# A nanobody against putative paraquat-inducible protein A

The target is putative paraquat-inducible protein A from Sphingomonadaceae, possibly a single domain of it: MSFPNETLDAAHRHSANHKAELERSEVCGCFFCEKAFAVKDIAEWVDDESGTALCPRCGVDAVIGSASGFPVADAKFIGAMRERWFN

Our starting binder is a nanobody, numbered sequentially along its chain: QVQLQESGGGLVQAGGSLRLSCTASGRTFSNLAMGWFRQAPGKDREFVAAINWRGTITDNAGSVKGRFTISRDNAKNTVYLQMNSLKPEDTAVYYCAAVRFSYRRRPEYVYYWGQGTQVTVSS

Backbone model:
Amino acid sequence: MSFPNETLDAAHRHSANHKAELERSEVCGCFFCEKAFAVKDIAEWVDDESGTALCPRCGVDAVIGSASGFPVADAKFIGAMRERWFN
Amino acid sequence: QVQLQESGGGLVQAGGSLRLSCTASGRTFSNLAMGWFRQAPGKDREFVAAINWRGTITDNAGSVKGRFTISRDNAKNTVYLQMNSLKPEDTAVYYCAAVRFSYRRRPEYVYYWGQGTQVTVSS
């Protein structure tokens, strides 16, 4: 399964300065550890312009919320994101 | 806003070791990942190593893997680079950087740079 690089790059733009978007998301996914969780589980934030979440499981700033429109709970998508950005 | 100050550079013989330190001061963008880059004369700044905010996940450039170890002590706002088995090709100015971990290898996305510290490895 592959996703176009354009799609993976667009999704990455939703991984920072995204606190409001995460608060509207039913589920969040981390594309480093590939775990899913609720926004209420996020305890640490980078204090940047609009807030950037740290994954509650691994601590990496690699969180995307479902309100982005990307399939953040889909293992194939999250795996492709990990491959693009961390391999 | 955030100031990064490196220390620990110097002259060392090949096979030797150095430990670089980088102390962060100021406020804004707390909880950032940190990294080290280096620049040899006439070359582009290149990624060396990065560590996430919690200090639990690291990444090293292939050329230094197994020889360099990044660590951090958040109580002291300090990041370290332990450099072992140094080679002449490690000679460069080393820069501390405040980064996002997902952009850790991209110098154009660095939030803050330190002033740099010279490391010179003689044969």

Nothing here is measured experimentally; every structure and binding effect is a computational prediction.

## 1. Ser102→Arg

In the model, Ser102→Arg appears to leave the binder far worse at binding. This CDR3 serine hydrogen-bonds to target His12, rests against Phe31 and Phe86, and reaches the target's Asp61 through its backbone. With arginine we get no reliable pose, perhaps because so long a side chain cannot fit there. The starting design remains our template, the best so far and the basis for the next mutant.

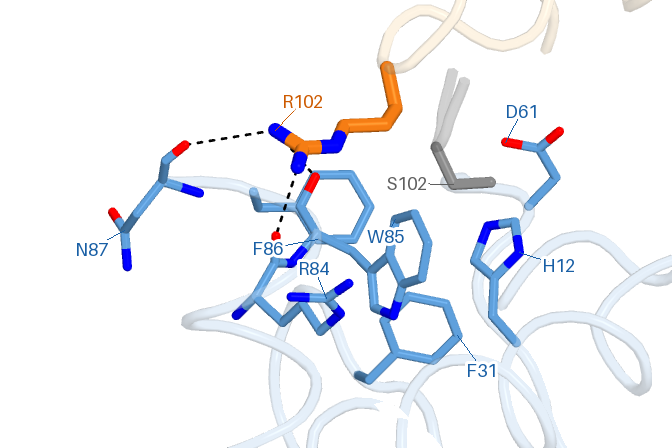
Ser102→Arg, with the old side chain in gray, the new in orange, and target residues including His12, Phe31 and Phe86 in blue. Dashes in these pictures mark polar contacts in a single prediction; the text goes by what most predictions agree on, which may be fewer bonds.

## 2. Phe101→His + Ser102→Leu + Tyr111→Asp

Together, Phe101→His + Ser102→Leu + Tyr111→Asp make predicted binding much weaker. All lie in CDR3, where Phe101 packs against target Val60 and Phe86, Ser102 bonds to target His12, and Tyr111 grazes target Asp48. The mutant has no dependable pose. Poorer hydrophobic packing, crowding and repulsion between aspartates are all plausible, but we cannot separate them. We keep the template.

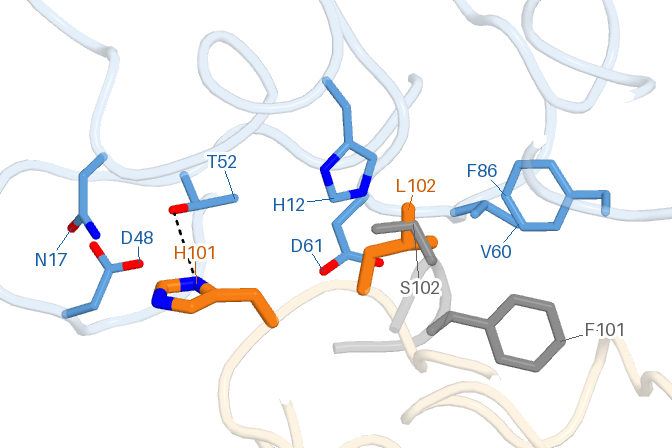
Phe101→His and Ser102→Leu, with target residues including His12, Val60, Asp61 and Phe86.

## 3. Thr56→Arg

We modify the binder through Thr56→Arg, and its predicted affinity falls. The CDR2 threonine only brushes target Cys58, yet with arginine the model cannot place the binder with confidence. So light a contact does not explain the loss, and we leave this substitution behind.

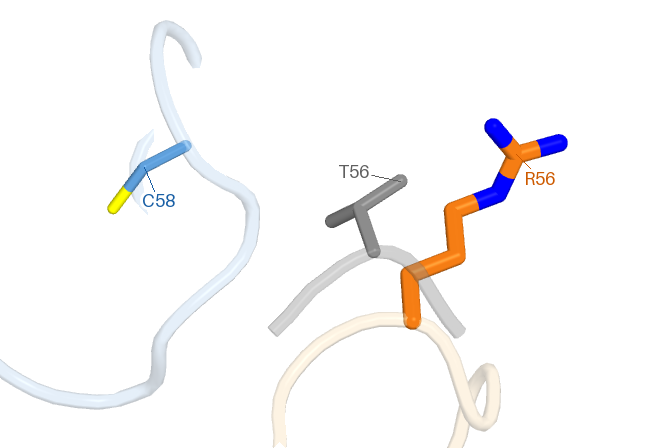
Thr56→Arg beside target Cys58.

## 4. Asn52→Asp

For Asn52→Asp, the computed change in binding is essentially none. In CDR2, the asparagine lightly touches target Cys58, Gly59 and Val60; aspartate brushes only Cys58. Next door, the binder's Trp53 and Arg54 release target Glu44 and bond instead to the backbone of Gly59 and Cys58, respectively. The exchange may roughly balance out, and the template stands.

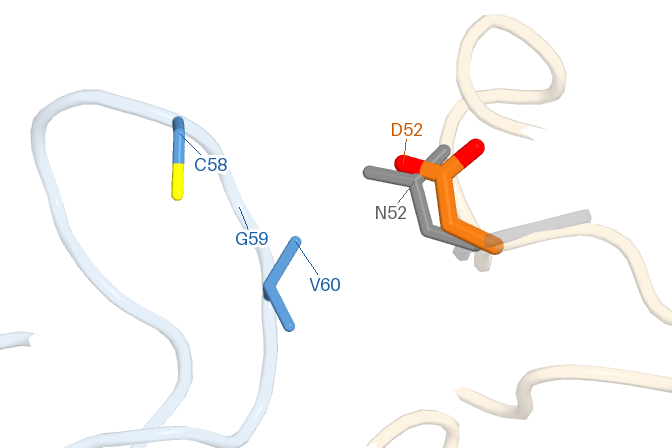
Asn52→Asp with target Cys58, Gly59 and Val60.

## 5. Phe29→His + Asn52→Val

Consider Phe29→His + Asn52→Val, which improves predicted binding by a wide margin. In CDR1, Phe29 has no lasting contact, while histidine just reaches target Asp47. Val52 skims target Gly59 and Val60, much as asparagine does. A nonpolar side chain may suit that surface, but such faint contacts hardly explain the gain, and neither substitution can claim it alone. This mutant becomes the template.

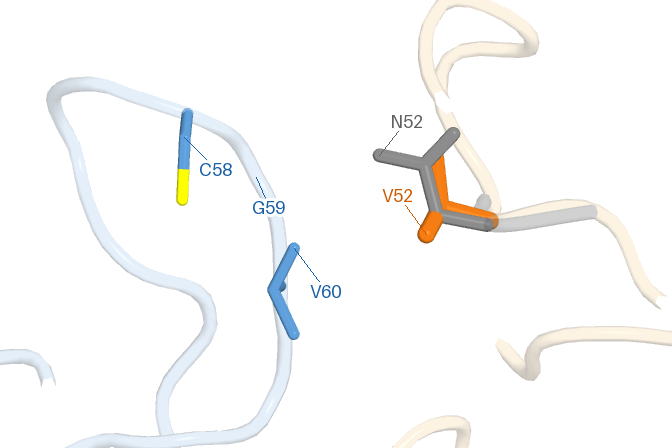
Asn52→Val near target Cys58, Gly59 and Val60.

## 6. Ser102→Leu

On its own, Ser102→Leu appears to leave the modelled binder worse at binding. Leucine packs against target Phe31, Trp85 and Phe86, and its backbone bonds to Asp61, but serine's hydrogen bond to target His12 is gone. Binder Arg100 gains a salt bridge to target Asp61, while binder Arg54 leaves Gly59. Taken with the arginine result, this suggests a site suited to a small polar residue, despite its aromatic surroundings. Serine stays.

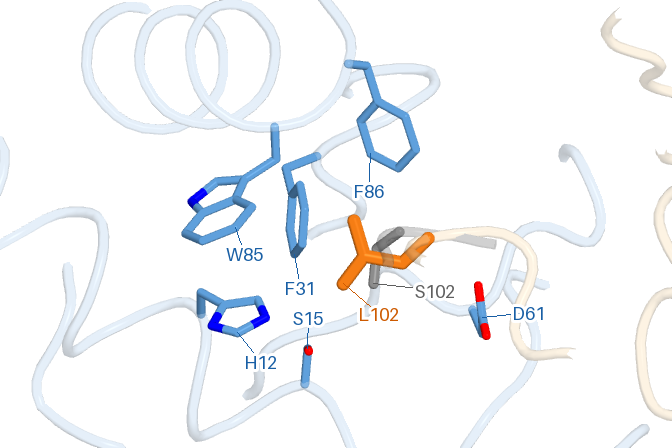
Ser102→Leu among target His12, Phe31, Asp61, Trp85 and Phe86.

## 7. Thr56→Met + Ile57→Tyr + Arg106→His

With Thr56→Met + Ile57→Tyr + Arg106→His, the binder is predicted to bind about as before. In CDR2, Ile57 lies against target Phe32 and Cys58, and tyrosine keeps only Phe32. Met56 and, in CDR3, His106 lose their predecessors' faint contacts with target Cys58 and Trp85.

The pose also shifts: binder Asn31 trades the target's Trp45 backbone for Glu44, binder Leu32 moves from target Val46 to Leu54, and binder Val52 meets target Phe32. Gains and losses seem to cancel, so we carry nothing forward.

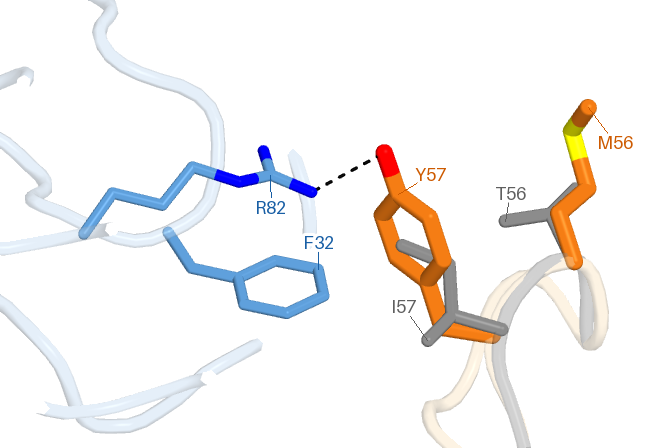
Thr56→Met and Ile57→Tyr with target Phe32 and Arg82, the old binder overlaid on the new pose.

## 8. Arg54→Leu

Next we introduce Arg54→Leu, and computed affinity drops sharply. This CDR2 arginine forms a salt bridge with target Glu44, bonds to the Cys55 backbone and lies against Gly59. Leucine, with no charge or side-chain donor, merely grazes target Cys58 and Gly59. Binder Trp53 also loses Glu44, although His29 gains a bond to the target's Asp47 backbone. Arginine's polar reach probably matters here, and the template retains it.

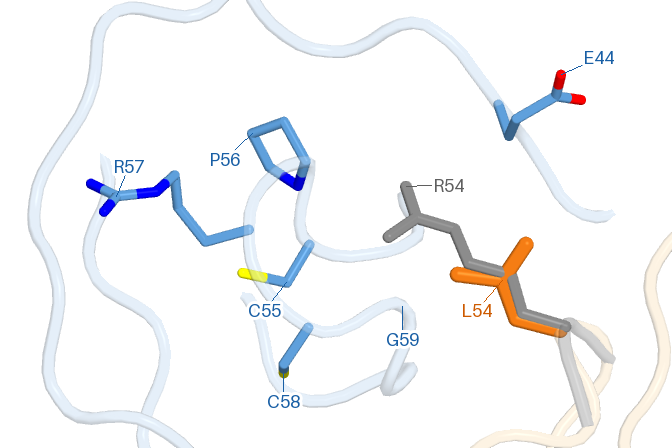
Arg54→Leu with target Glu44 and the stretch from Cys55 to Gly59.

## 9. Tyr103→Ser + Arg104→Gly + Arg106→His

For Tyr103→Ser + Arg104→Gly + Arg106→His, the prediction is an increase in binding. Locally, CDR3 gives up a good deal. Tyr103 bonds to target His12 and packs against His12 and Trp85, whereas serine only brushes His12. Gly104 loses arginine's light touch on target Trp85 and Phe86, though His106 now settles against Trp85.

Elsewhere, binder Ser30 gains hydrogen bonds to target Asp47 and binder Phe101 reaches target Phe32, while contacts with target Val46, Glu44 and Gly59 loosen. Smaller side chains may let the loop seat better, but no single substitution can be credited. We adopt all three as the new template.

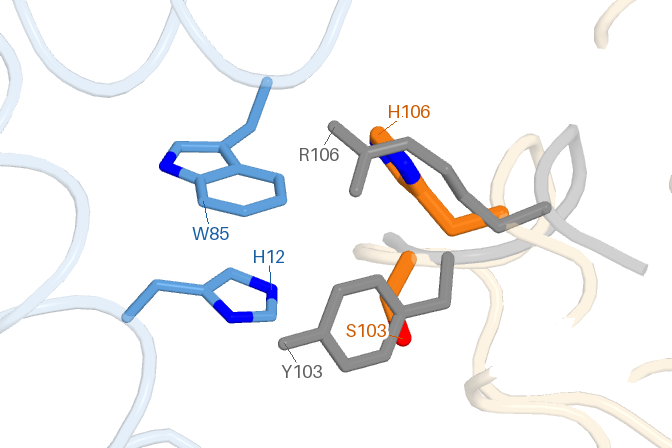
Tyr103→Ser and Arg106→His with target His12 and Trp85.

## 10. Ile57→Phe + Phe101→Leu

Now take Ile57→Phe + Phe101→Leu, which greatly worsens predicted binding. Phe57 keeps isoleucine's contact with target Phe32 but loses Cys58. Leu101 retains target Val60, Phe86 and the backbone bond to Asp61, but no longer reaches target Phe32. Binder Arg100 gains a salt bridge to Asp61, to little avail. Both substitutions stay hydrophobic, so shape may be the issue, though we cannot say which costs more. The template is unchanged.

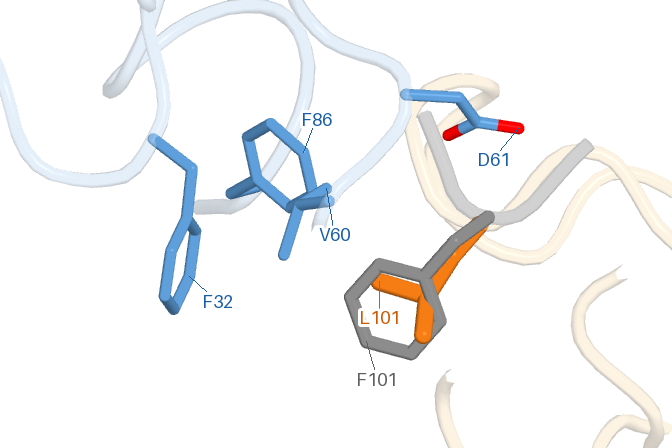
Phe101→Leu with target Phe32, Val60, Asp61 and Phe86.

## 11. Arg54→Tyr + Ile57→Val + Tyr109→Leu

In the model, Arg54→Tyr + Ile57→Val + Tyr109→Leu leaves the binder much poorer at binding. Tyr54 lies against target Glu44 and Gly59 but cannot form arginine's salt bridge. Val57 keeps isoleucine's contacts and adds target Val60, while in CDR3, Leu109 loses tyrosine's packing against target His12. CDR1 contacts rearrange, and binder Tyr111 loses its bond to target Asp48. Removing Arg54 is a likely contributor, given the leucine result, but it is not isolated here. We discard the mutant.

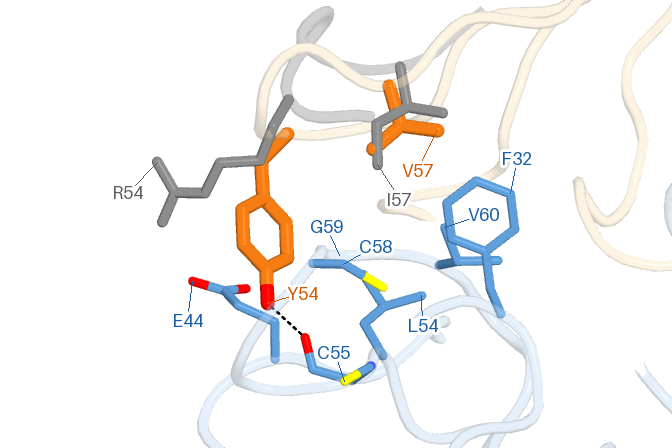
Arg54→Tyr and Ile57→Val, with target residues including Phe32, Glu44, Cys58 and Val60.

## 12. Leu32→Ile + Trp53→Leu + Ser102→Tyr

Combining Leu32→Ile + Trp53→Leu + Ser102→Tyr makes expected binding far weaker. In the template, Leu32 grazes target Val46, Trp53 rests on target Leu54, and Ser102 nestles among target Phe31, Ala62 and Phe86, bonding to His12 and Asp61. The mutant yields no trustworthy pose. A bulky residue at 102 is again suspect, although losing the tryptophan could also matter. We stay with the template.

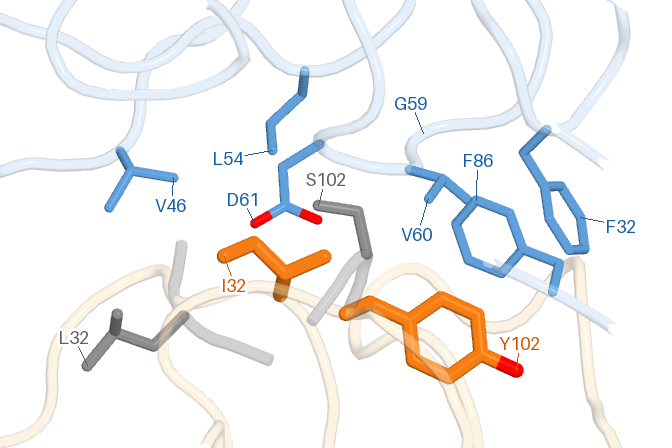
Leu32→Ile and Ser102→Tyr, with target residues including Val46, Asp61 and Phe86.

## 13. Arg100→Lys

When we make Arg100→Lys, predicted affinity falls steeply. Locally, that is surprising: the CDR3 arginine packs against target Ala16, and lysine keeps this while adding hydrogen bonds to Ser15 and Asp61 and a salt bridge with Asp61. But the pose shifts. Despite new packing from binder Asn31 and Tyr111, binder Ser30 loses target Asp47 and His29 loses Asp48. That displacement may outweigh the local gains, so we keep arginine.

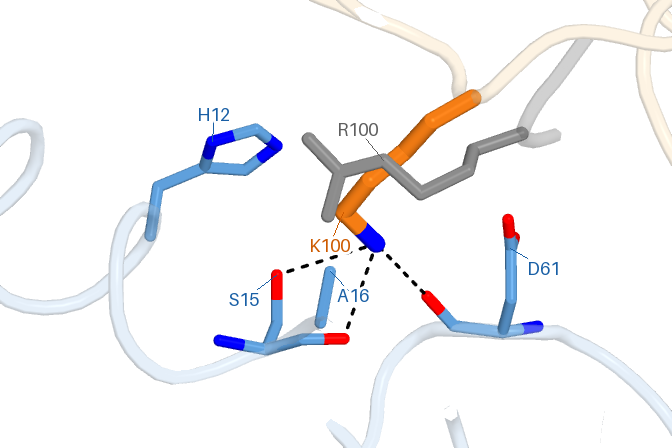
Arg100→Lys with target His12, Ser15, Ala16 and Asp61.

## 14. Leu32→Phe

For Leu32→Phe, the computed change is a gain in binding. This CDR1 leucine scarcely reaches target Val46, while the larger ring packs against it, plausibly filling a hydrophobic gap. Binder Arg27 gains a salt bridge to target Asp47, and Trp53 recovers its bond to Glu44. Binder Ser30 now holds Asp47 backbone to backbone in place of its earlier bonds, and His29 leaves Asp48. We take this mutant as the template.

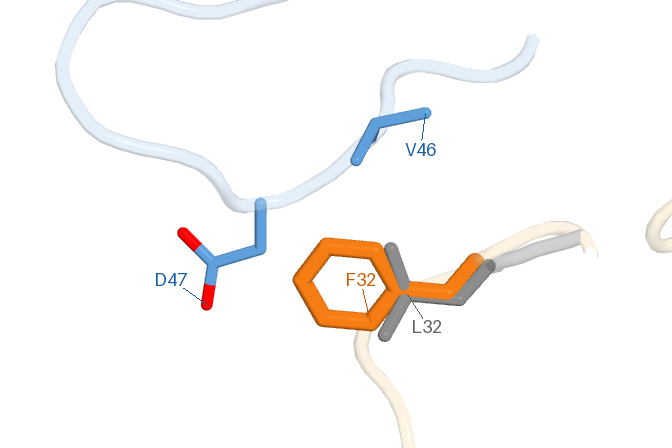
Leu32→Phe beside target Val46 and Asp47.

## 15. Tyr111→Ser

Consider Tyr111→Ser, which weakens modelled binding. The tyrosine both packs against target Asp48 and hydrogen-bonds to it. Serine also has a hydroxyl, but is presumably too short, and makes no lasting contact. Some packing appears elsewhere, yet the binder's Arg27 and Ser30 lose target Asp47, and Asn31 loses its bond to Trp45. Tyr111 may help hold this whole edge in place, and it stays.

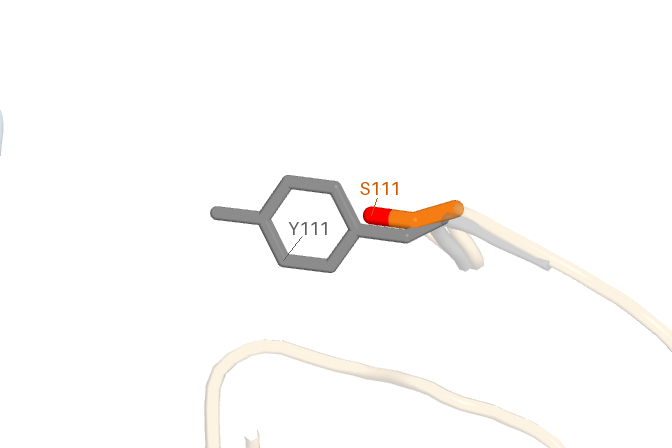
Tyr111→Ser, the old binder overlaid on the new pose, with no target residue near enough to draw.

## 16. Ser30→Asp + Ala33→Phe

Here Ser30→Asp + Ala33→Phe appears, in the model, to leave the binder far worse at binding. In CDR1, Asp30 preserves the backbone bond to target Asp47 but brings like charges together. Where alanine grazes target Asp61, Phe33 presses against Leu54, Val60 and Asp61. Binder Arg100 gains a salt bridge, but CDR2 loses contacts with target Val60, Glu44 and Gly59. Repulsion, crowding or both could be responsible. The template holds.

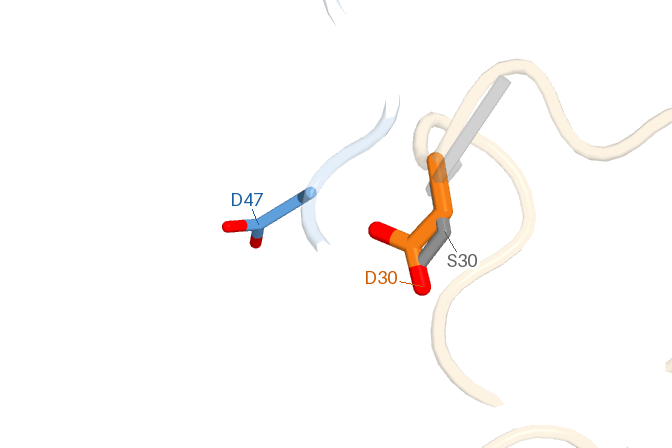
Ser30→Asp next to target Asp47.

## 17. Arg27→Thr

With Arg27→Thr, the binder is expected to bind about the same. The CDR1 arginine forms a salt bridge with target Asp47, and threonine makes no persistent contact. The bridge apparently adds little, as can happen when water competes for exposed charges. With no gain, we retain the template.

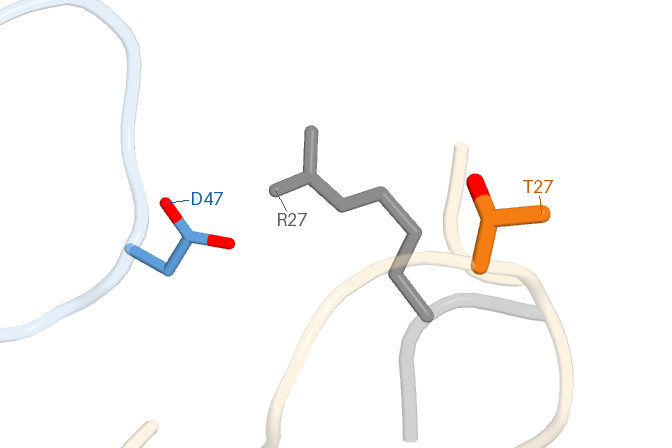
Arg27→Thr with target Asp47.

## What this target wants

The best design overall is mutant 14, carrying Phe29→His + Leu32→Phe + Asn52→Val + Tyr103→Ser + Arg104→Gly + Arg106→His. It is predicted to bind far better than the start, with a confidently modelled interface.

Its sequence is: QVQLQESGGGLVQAGGSLRLSCTASGRTHSNFAMGWFRQAPGKDREFVAAIVWRGTITDNAGSVKGRFTISRDNAKNTVYLQMNSLKPEDTAVYYCAAVRFSSGRHPEYVYYWGQGTQVTVSS

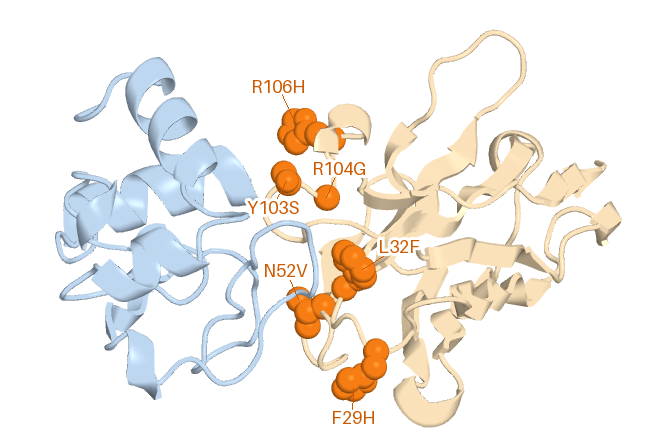
The whole final complex, with the target pale blue, the binder pale orange, and side chains that differ from the start as orange spheres.

Along the target's acidic loop from Glu44 to Asp48, the predictions favor arginine at binder position 54 for Glu44, phenylalanine at 32 for Val46, and tyrosine at 111 for Asp48. Binder Ser30 and Asn31 bond to this loop's backbone, while the Arg27 salt bridge seems dispensable.

Over the target's hydrophobic patch, they favor keeping binder Trp53 against Leu54, Ile57 against Phe32 and Cys58, and Phe101 against Val60 and Phe86, though these are only varied in combinations. Binder position 102 appears to need a small polar side chain, serine, close to target His12 and Asp61. Beside it, Arg100 is preferred to lysine near target Ser15 and Ala16, and Tyr109 rests on His12. His29 with Val52, and Ser103 with Gly104 and His106, are supported only as groups.

The predictions argue against bulk at binder position 102, arginine at 56, an uncharged residue at 54, a short one at 111, and aspartate at 30 paired with phenylalanine at 33. Throughout, they favor judging a substitution by the whole interface, since extra local contacts can come with losses elsewhere.